The target is a metallopeptidase family protein from Bacillota.

Target sequence: MADKYGRLDEFEEILNEIYREVPEEFYEGLNLGVVIDEEVNYHPKGQDGDLINLGAYQRGPLGRGIIIYYGSFMELFGFLQREALKEEVRKTFIHELTHHRESLAHYADLEVEDAEFLKSYEEAKKL

Starting binder sequence: NPDEYPGGPYRYYGMSPESRLEQAIREAFEAALEEAIEAGSVAVFDELYEEAREEIREALRAQ

Computed backbone of the complex, before any changes:
Amino acid sequence: MADKYGRLDEFEEILNEIYREVPEEFYEGLNLGVVIDEEVNYHPKGQDGDLINLGAYQRGPLGRGIIIYYGSFMELFGFLQREALKEEVRKTFIHELTHHRESLAHYADLEVEDAEFLKSYEEAKKL
Amino acid sequence: NPDEYPGGPYRYYGMSPESRLEQAIREAFEAALEEAIEAGSVAVFDELYEEAREEIREALRAQ
Repeated sequence: MADKYGRLDEFEEILNEIYREVPEEFYEGLNLGVVIDEEVNYHPKGQDGDLINLGAYQRGPLGRGIIIYYGSFMELFGFLQREALKEEVRKTFIHELTHHRESLAHYADLEVEDAEFLKSYEEAKKL
Repeated sequence: NPDEYPGGPYRYYGMSPESRLEQAIREAFEAALEEAIEAGSVAVFDELYEEAREEIREALRAQ
């Protein structure tokens, strides 16, 4: 319950600043909005917590949304001052918003295409 | 050296070239979004995104 890092209000202000920097039309179809999750999100392929997810783009039966993991940012970037922290949050925010725009552009699912591409790349690497 | 972790903790970084290539592709799409935001137009993103995808496809065929 208590914010063990003590920077949540600052993080929320940063995210609000970034959100307002993007024209509203880019959020069309993002009905679940942008949500801050206070937890750390560990990547399943990480060893001893060395891979941490900073955000996620969800697309499912309830709609489309962006999650930004405050705990993850504090674990990796908690030593940064506000300006530098905002830059890292912006990178993650843009990353997730790009997934949203890709989804609405109606081109091939990037995740599926990446998997097929990596498979072809791995086969070529054996040569 | 293949044992080093690159920057950017929100991205999965393996020691294989596949992670570096995947990141480069994502960075190109993210750059398209940044440009579209500056232009204030989602249509600009759609155009830049398709151009980037086609360039990637052509590069892969040229191998």

All structures and effects of edits described here are inferred from computer predictions, not measured.

## Design 1

E22D, L33I, A36L and E50W are applied to the starting binder, the first incumbent. In its first helix, Leu33 rests against target Phe26, Ile94, Leu97 and Thr98, and Ala36 against target Phe26. Binder Glu22 and Glu50 have no regular partner.

The set is expected to hurt badly, and the binder cannot be placed reliably. Reshaping side chains in a snug hydrophobic patch may be responsible, though no edit is isolated.

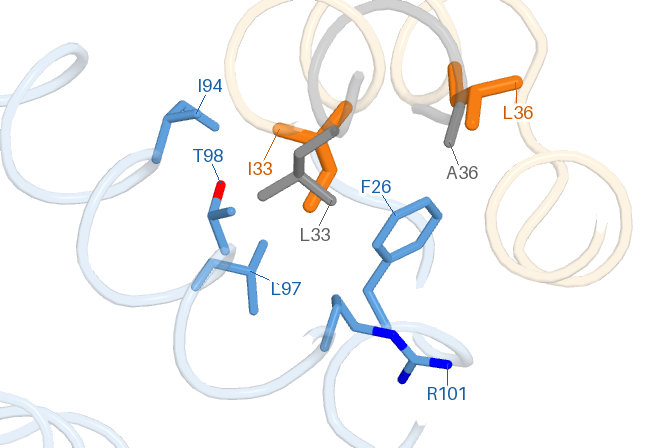
L33I and A36L by target Phe26, Ile94, Leu97 and Thr98, with old side chains gray, new ones orange and target residues blue. These views use one predicted model apiece and draw its polar contacts as dashes; the text goes by what most predictions agree on, which may be fewer bonds.

## Design 2

Y10R replaces a tyrosine on the binder's strand that lies against target His95.

No real change is expected, so the incumbent stays. The binder shifts, and Arg10 only grazes target Asn53, Gly55, His95 and Glu96. Binder Glu34 gains a salt bridge to target Arg90 while binder Pro9 leaves target Leu54, changes that may offset each other.

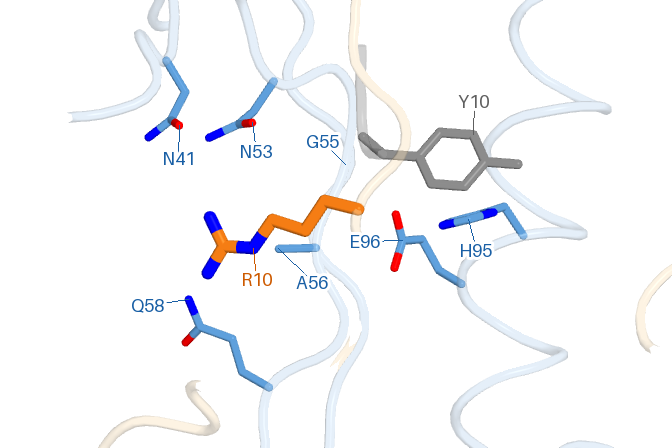
Y10R near target Asn53, Gly55, His95 and Glu96.

## Design 3

Y10W enlarges the same ring beside target His95, and E50D shortens an unengaged glutamate in the binder's second helix.

The expected effect is neutral, and neither is kept. In a shifted pose, Trp10 meets target Asn41, His43 and Asn53, while binder Arg11 takes over at target His95. The strand seems to have no single preferred seat yet.

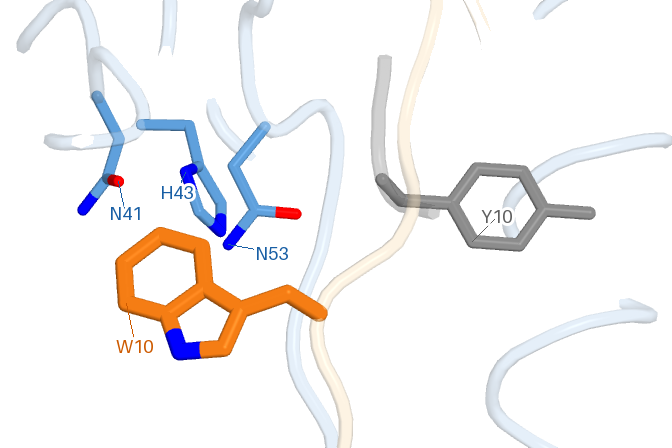
Y10W with target Asn41, His43 and Asn53.

## Design 4

S19E puts a negative charge in the binder's first helix, where Ser19 has no lasting target contact.

This is expected to help, and the design becomes the incumbent. Glu19 finds no partner either; the pose moves and binder Pro9 loses target Leu54. The contacts do not explain the gain.

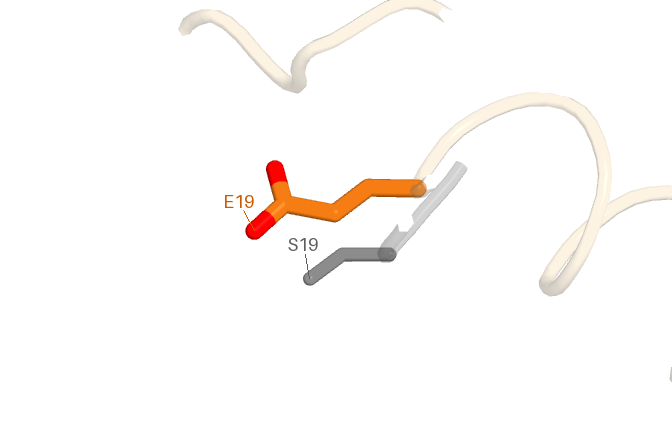
S19E, with no target residue close enough to draw.

## Design 5

R26K swaps one positive side chain for another in the first helix, where binder Arg26 brushes target His95.

The swap is expected to hurt and is dropped. Lys26 is just as marginal, and binder Arg57 loses its salt bridge to target Glu113. Any link between the two is indirect, leaving the cause uncertain.

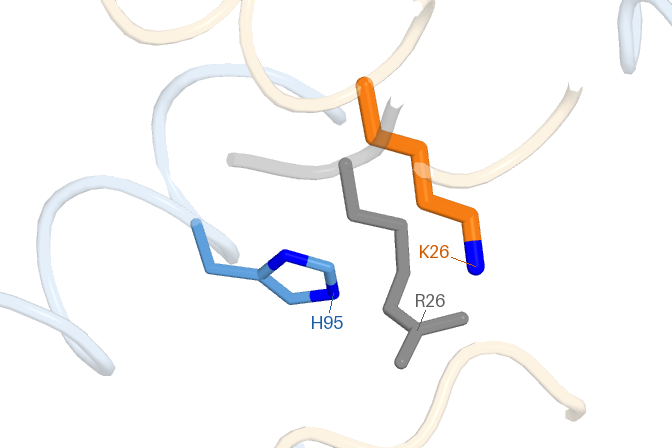
R26K beside target His95.

## Design 6

E30H is paired with S41R. Binder Glu30 contacts target Ile94, His95 and Thr98 and hydrogen bonds to that histidine. Ser41, in the loop between the binder's helices, skims target Glu25 and Phe26.

Together they are expected to hurt severely, and no dependable pose emerges. Losing the carboxylate that bonds to target His95 is a plausible cause, but the bulky arginine could also contribute.

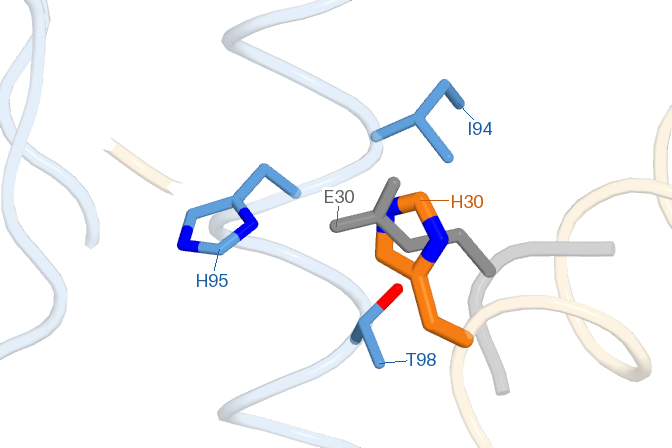
E30H with target Ile94, His95 and Thr98.

## Design 7

Y49F and R53Q alter the second helix. Binder Tyr49 lies against target Glu102 and Ala105 and hydrogen bonds to target His106; binder Arg53 forms a salt bridge with target Glu113.

The pair is expected to make little difference and is set aside. Phe49 keeps the packing without the hydrogen bond, while Gln53 and binder Arg57 both go without a bridge in the shifted pose. These polar links appear dispensable here, which also weakens the lost bridge as an explanation for design 5.

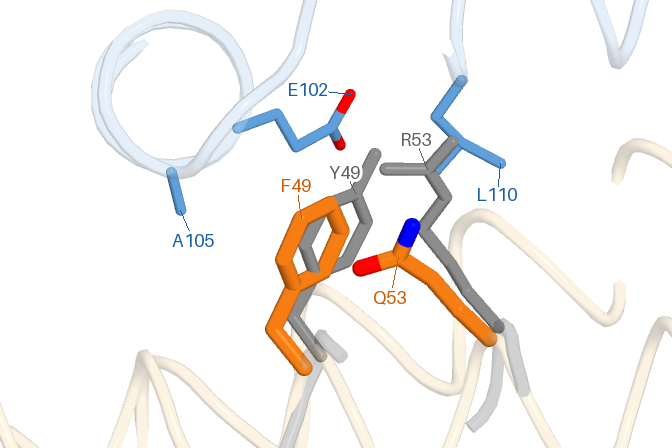
Y49F and R53Q near target Glu102, Ala105 and Leu110.

## Design 8

Y12L, E22R, Q23R and F29Y come together. Of the old binder residues, only Phe29 has a consistent contact, with target Glu102.

The combination is expected to help and takes over as incumbent. The binder repositions, with Arg22 forming a salt bridge to target Glu113 and lying along target Glu116 and Phe117. Tyr29 meets target Asp109, and binder Glu19 now reaches target Phe117; Leu12 and Arg23 remain free. A positive charge suits this acidic helix and may account for the gain, although E22R is not tested alone.

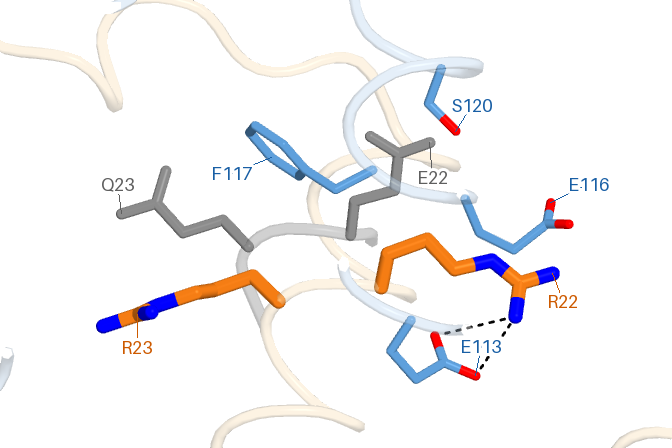
E22R and Q23R with target Glu113, Glu116, Phe117 and Ser120.

## Design 9

P6G in the binder's strand and Y13G in the following loop remove side chains that have no stable target contact.

Both are carried forward, as the pair is expected to help. Gly6 lightly touches target Gly55, Ala56 and Asp114, Gly13 stays clear, and binder Arg11 gains target Leu51. Replacing proline frees a backbone NH and adds flexibility, which may let the strand settle.

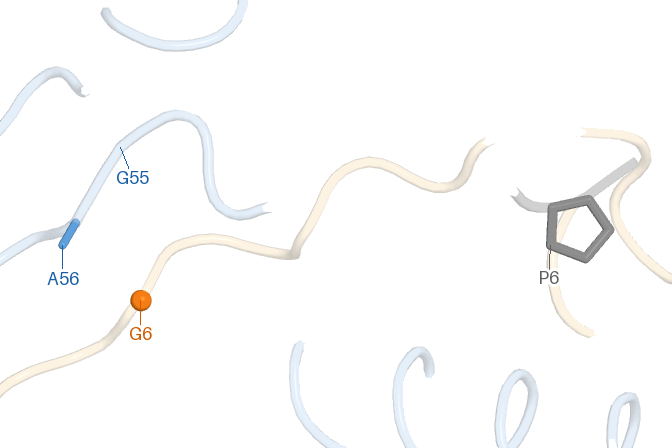
P6G beside target Gly55 and Ala56.

## Design 10

The edits are E4K, I25W, A36E and F45Y. Binder Glu4 touches target Ala56, Ile25 touches target Glu113, Ala36 touches target Phe26, and Phe45 lies on target Thr98 and Arg101.

These are expected to hurt greatly, leaving no trustworthy pose. A charge against target Phe26 or crowding by the larger rings could each be the cause.

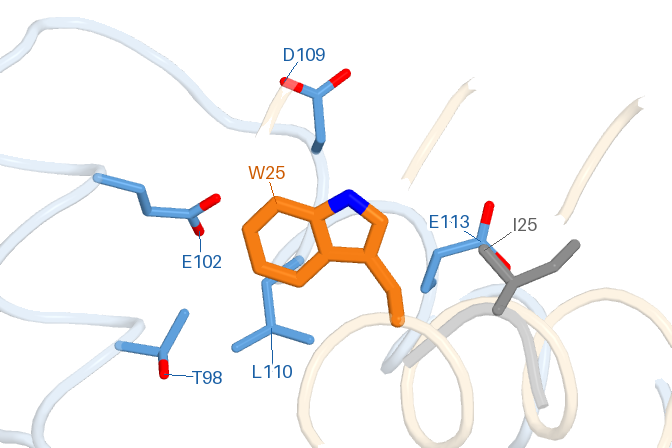
I25W near target Thr98, Glu102, Asp109, Leu110 and Glu113.

## Design 11

P9V replaces a strand proline that contacts target His43 and Leu51. E30D shortens the binder glutamate that touches target Ile94 and hydrogen bonds to target His95.

The edits are expected to help, giving a new incumbent. Val9 retains target Leu51, and Asp30 keeps the histidine bond but not the isoleucine contact. Binder Gly8 trades a bond to target His95 for hydrogen bonds to the target's Leu54 backbone and Glu96. Valine favors strands, so better backbone pairing is a likely reason, though the edits are not separated.

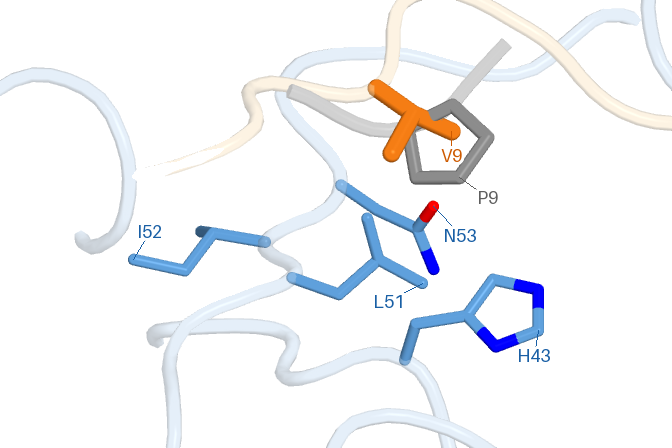
P9V with target His43, Leu51, Ile52 and Asn53.

## Design 12

E19D, R22A, L33F and A36I all fall in the first helix. Binder Glu19 lies on target Phe117, Ser120 and Tyr121, and Arg22 bridges to target Glu113. Binder Leu33 and Ala36 occupy the patch around target Phe26.

Here the edits are expected to hurt sharply, and the binder's placement becomes uncertain. Removing the salt bridge and overfilling the patch are both reasonable suspects.

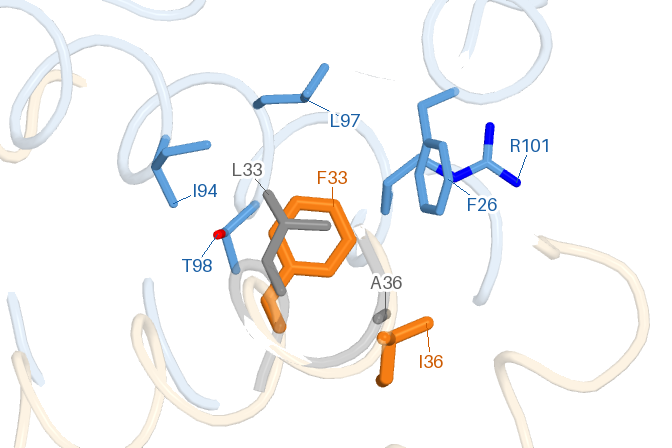
L33F and A36I with target Phe26, Ile94, Leu97 and Thr98.

## Design 13

D3H accompanies F45H, Y49W and E50S. Binder Asp3 pairs by its backbone with target Arg59, and Phe45 contacts target Thr98 and Arg101. Binder Tyr49 hydrogen bonds to target Glu102 and Asp109, and Glu50 to target Tyr107.

The group is expected to hurt heavily, with no credible complex. Disturbing several contacts of the second helix at once may be too much.

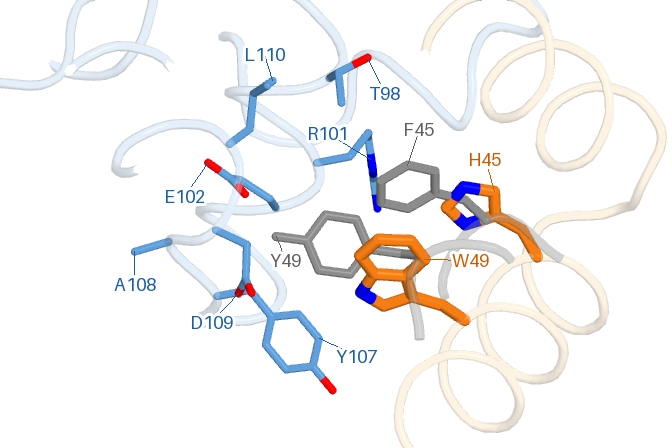
Y49W and F45H near target Thr98, Arg101, Glu102, Tyr107 and Asp109.

## Design 14

This design combines E4K, Y5R, D30E and V44A. Binder Glu4 touches target Gln58, while Tyr5 pairs with the backbone of target Tyr57 and touches target Glu111. Binder Asp30 bonds to target His95, and Val44 is unengaged.

The changes are expected to help and form the next incumbent. Lys4 contacts target Ala56 and hydrogen bonds to target Tyr69. Arg5 keeps the pairing and adds a bond to the backbone of target Arg59, while Glu30 regains target Ile94 and Ala44 stays free. Binder Val9 also reaches target Ile52 and Phe117. Firmer anchoring of the strand may explain the gain, and E4K alone probably did not spoil design 10.

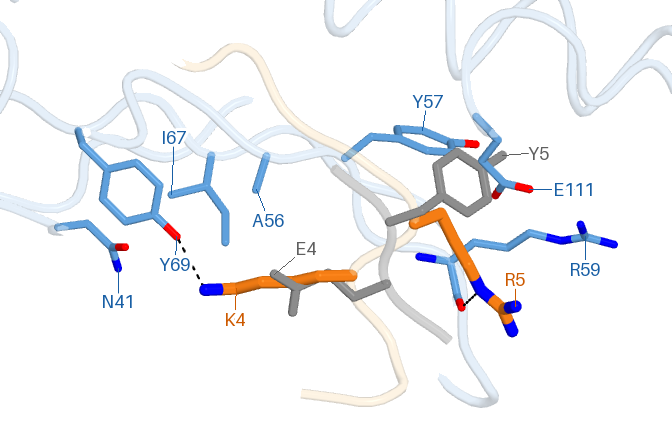
Y5R and E4K with target Ala56, Tyr57, Arg59 and Tyr69.

## Design 15

G8R, I25K, A36K and F45N are introduced. Binder Gly8 hydrogen bonds through its backbone to target Leu54, Gly55 and Glu96. Binder Ile25, Ala36 and Phe45 touch target Glu113, Phe26 and Arg101, respectively.

They are expected to hurt a great deal, and no pose is convincing. Arginine may not fit where glycine lies so close to the target, and the other edits make nonpolar contacts polar.

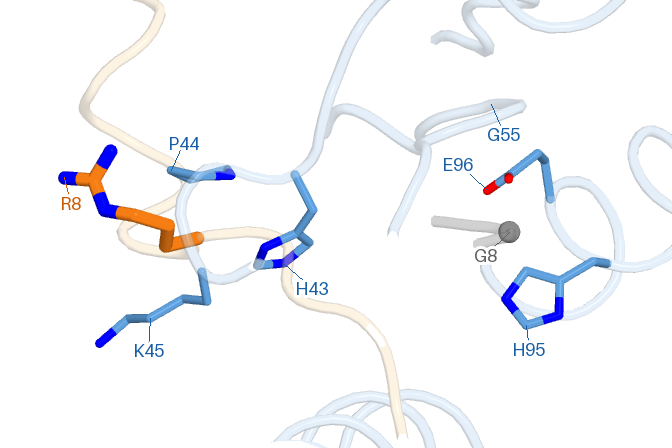
G8R near target His43, Gly55, His95 and Glu96.

## Design 16

The edits are D3I, G6V, I25H and V42L. Binder Asp3 and Gly6 pair with the backbones of target Arg59 and Tyr57. Binder Ile25 touches target Glu113, and Val42 touches target Glu25, Phe26 and Arg101.

The net effect is expected to be negligible, so the incumbent stands. Ile3 moves to target Gln58, Val6 adds packing on target Tyr57, His99 and Glu111, His25 hydrogen bonds to target Glu113, and Leu42 keeps the valine's partners. Binder Lys4 and Arg5 lose some earlier bonds, however, so gains and losses may cancel.

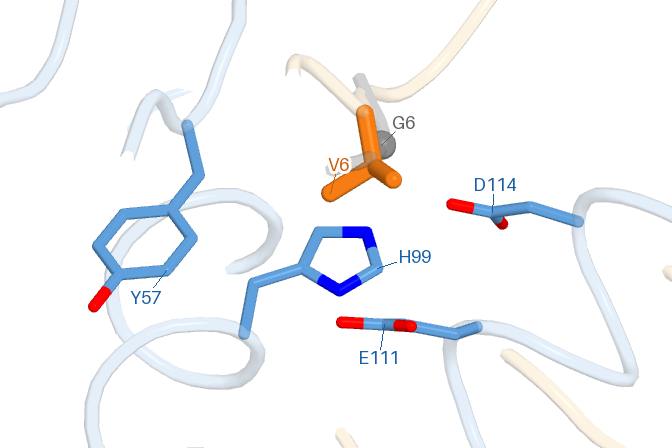
G6V with target Tyr57, His99, Glu111 and Asp114.

## Final design

Design 14 is the best overall and is predicted to bind far better than the start. It carries E4K, Y5R, P6G, P9V, Y12L, Y13G, S19E, E22R, Q23R, F29Y and V44A.

Final sequence: NPDKRGGGVYRLGGMSPEERLRRAIREAYEAALEEAIEAGSVAAFDELYEEAREEIREALRAQ

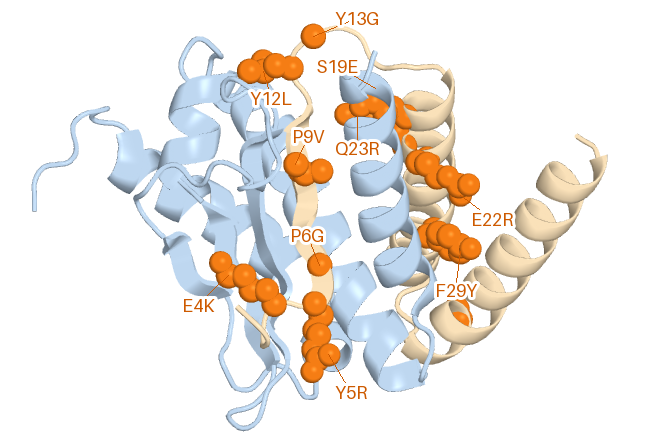
The final complex, with the target pale blue, the binder pale orange and side chains that differ from the start as orange spheres.

## What the target wants

The predictions favor a binder whose residues 3 to 12 pair by their backbone along target Asp50 to Arg59. They favor replacing the prolines at binder positions 6 and 9, with glycine at 8 and valine at 9 against target Leu51, Ile52 and Phe117.

In the first helix, they favor arginine at 22 facing target Glu113, arginine over lysine at 26, and an acid of either length at 30 for target His95. Binder Leu33, Ala36, Ile37 and Val42 cover the hydrophobic patch around target Phe26, while Phe45 and Tyr49 lie along target Arg101 and Glu102.

Avoid bulk or charge at binder position 36, and be wary of replacing binder Leu33 or Phe45. Every design that changes one of these is expected to hurt badly, although each also carries other edits.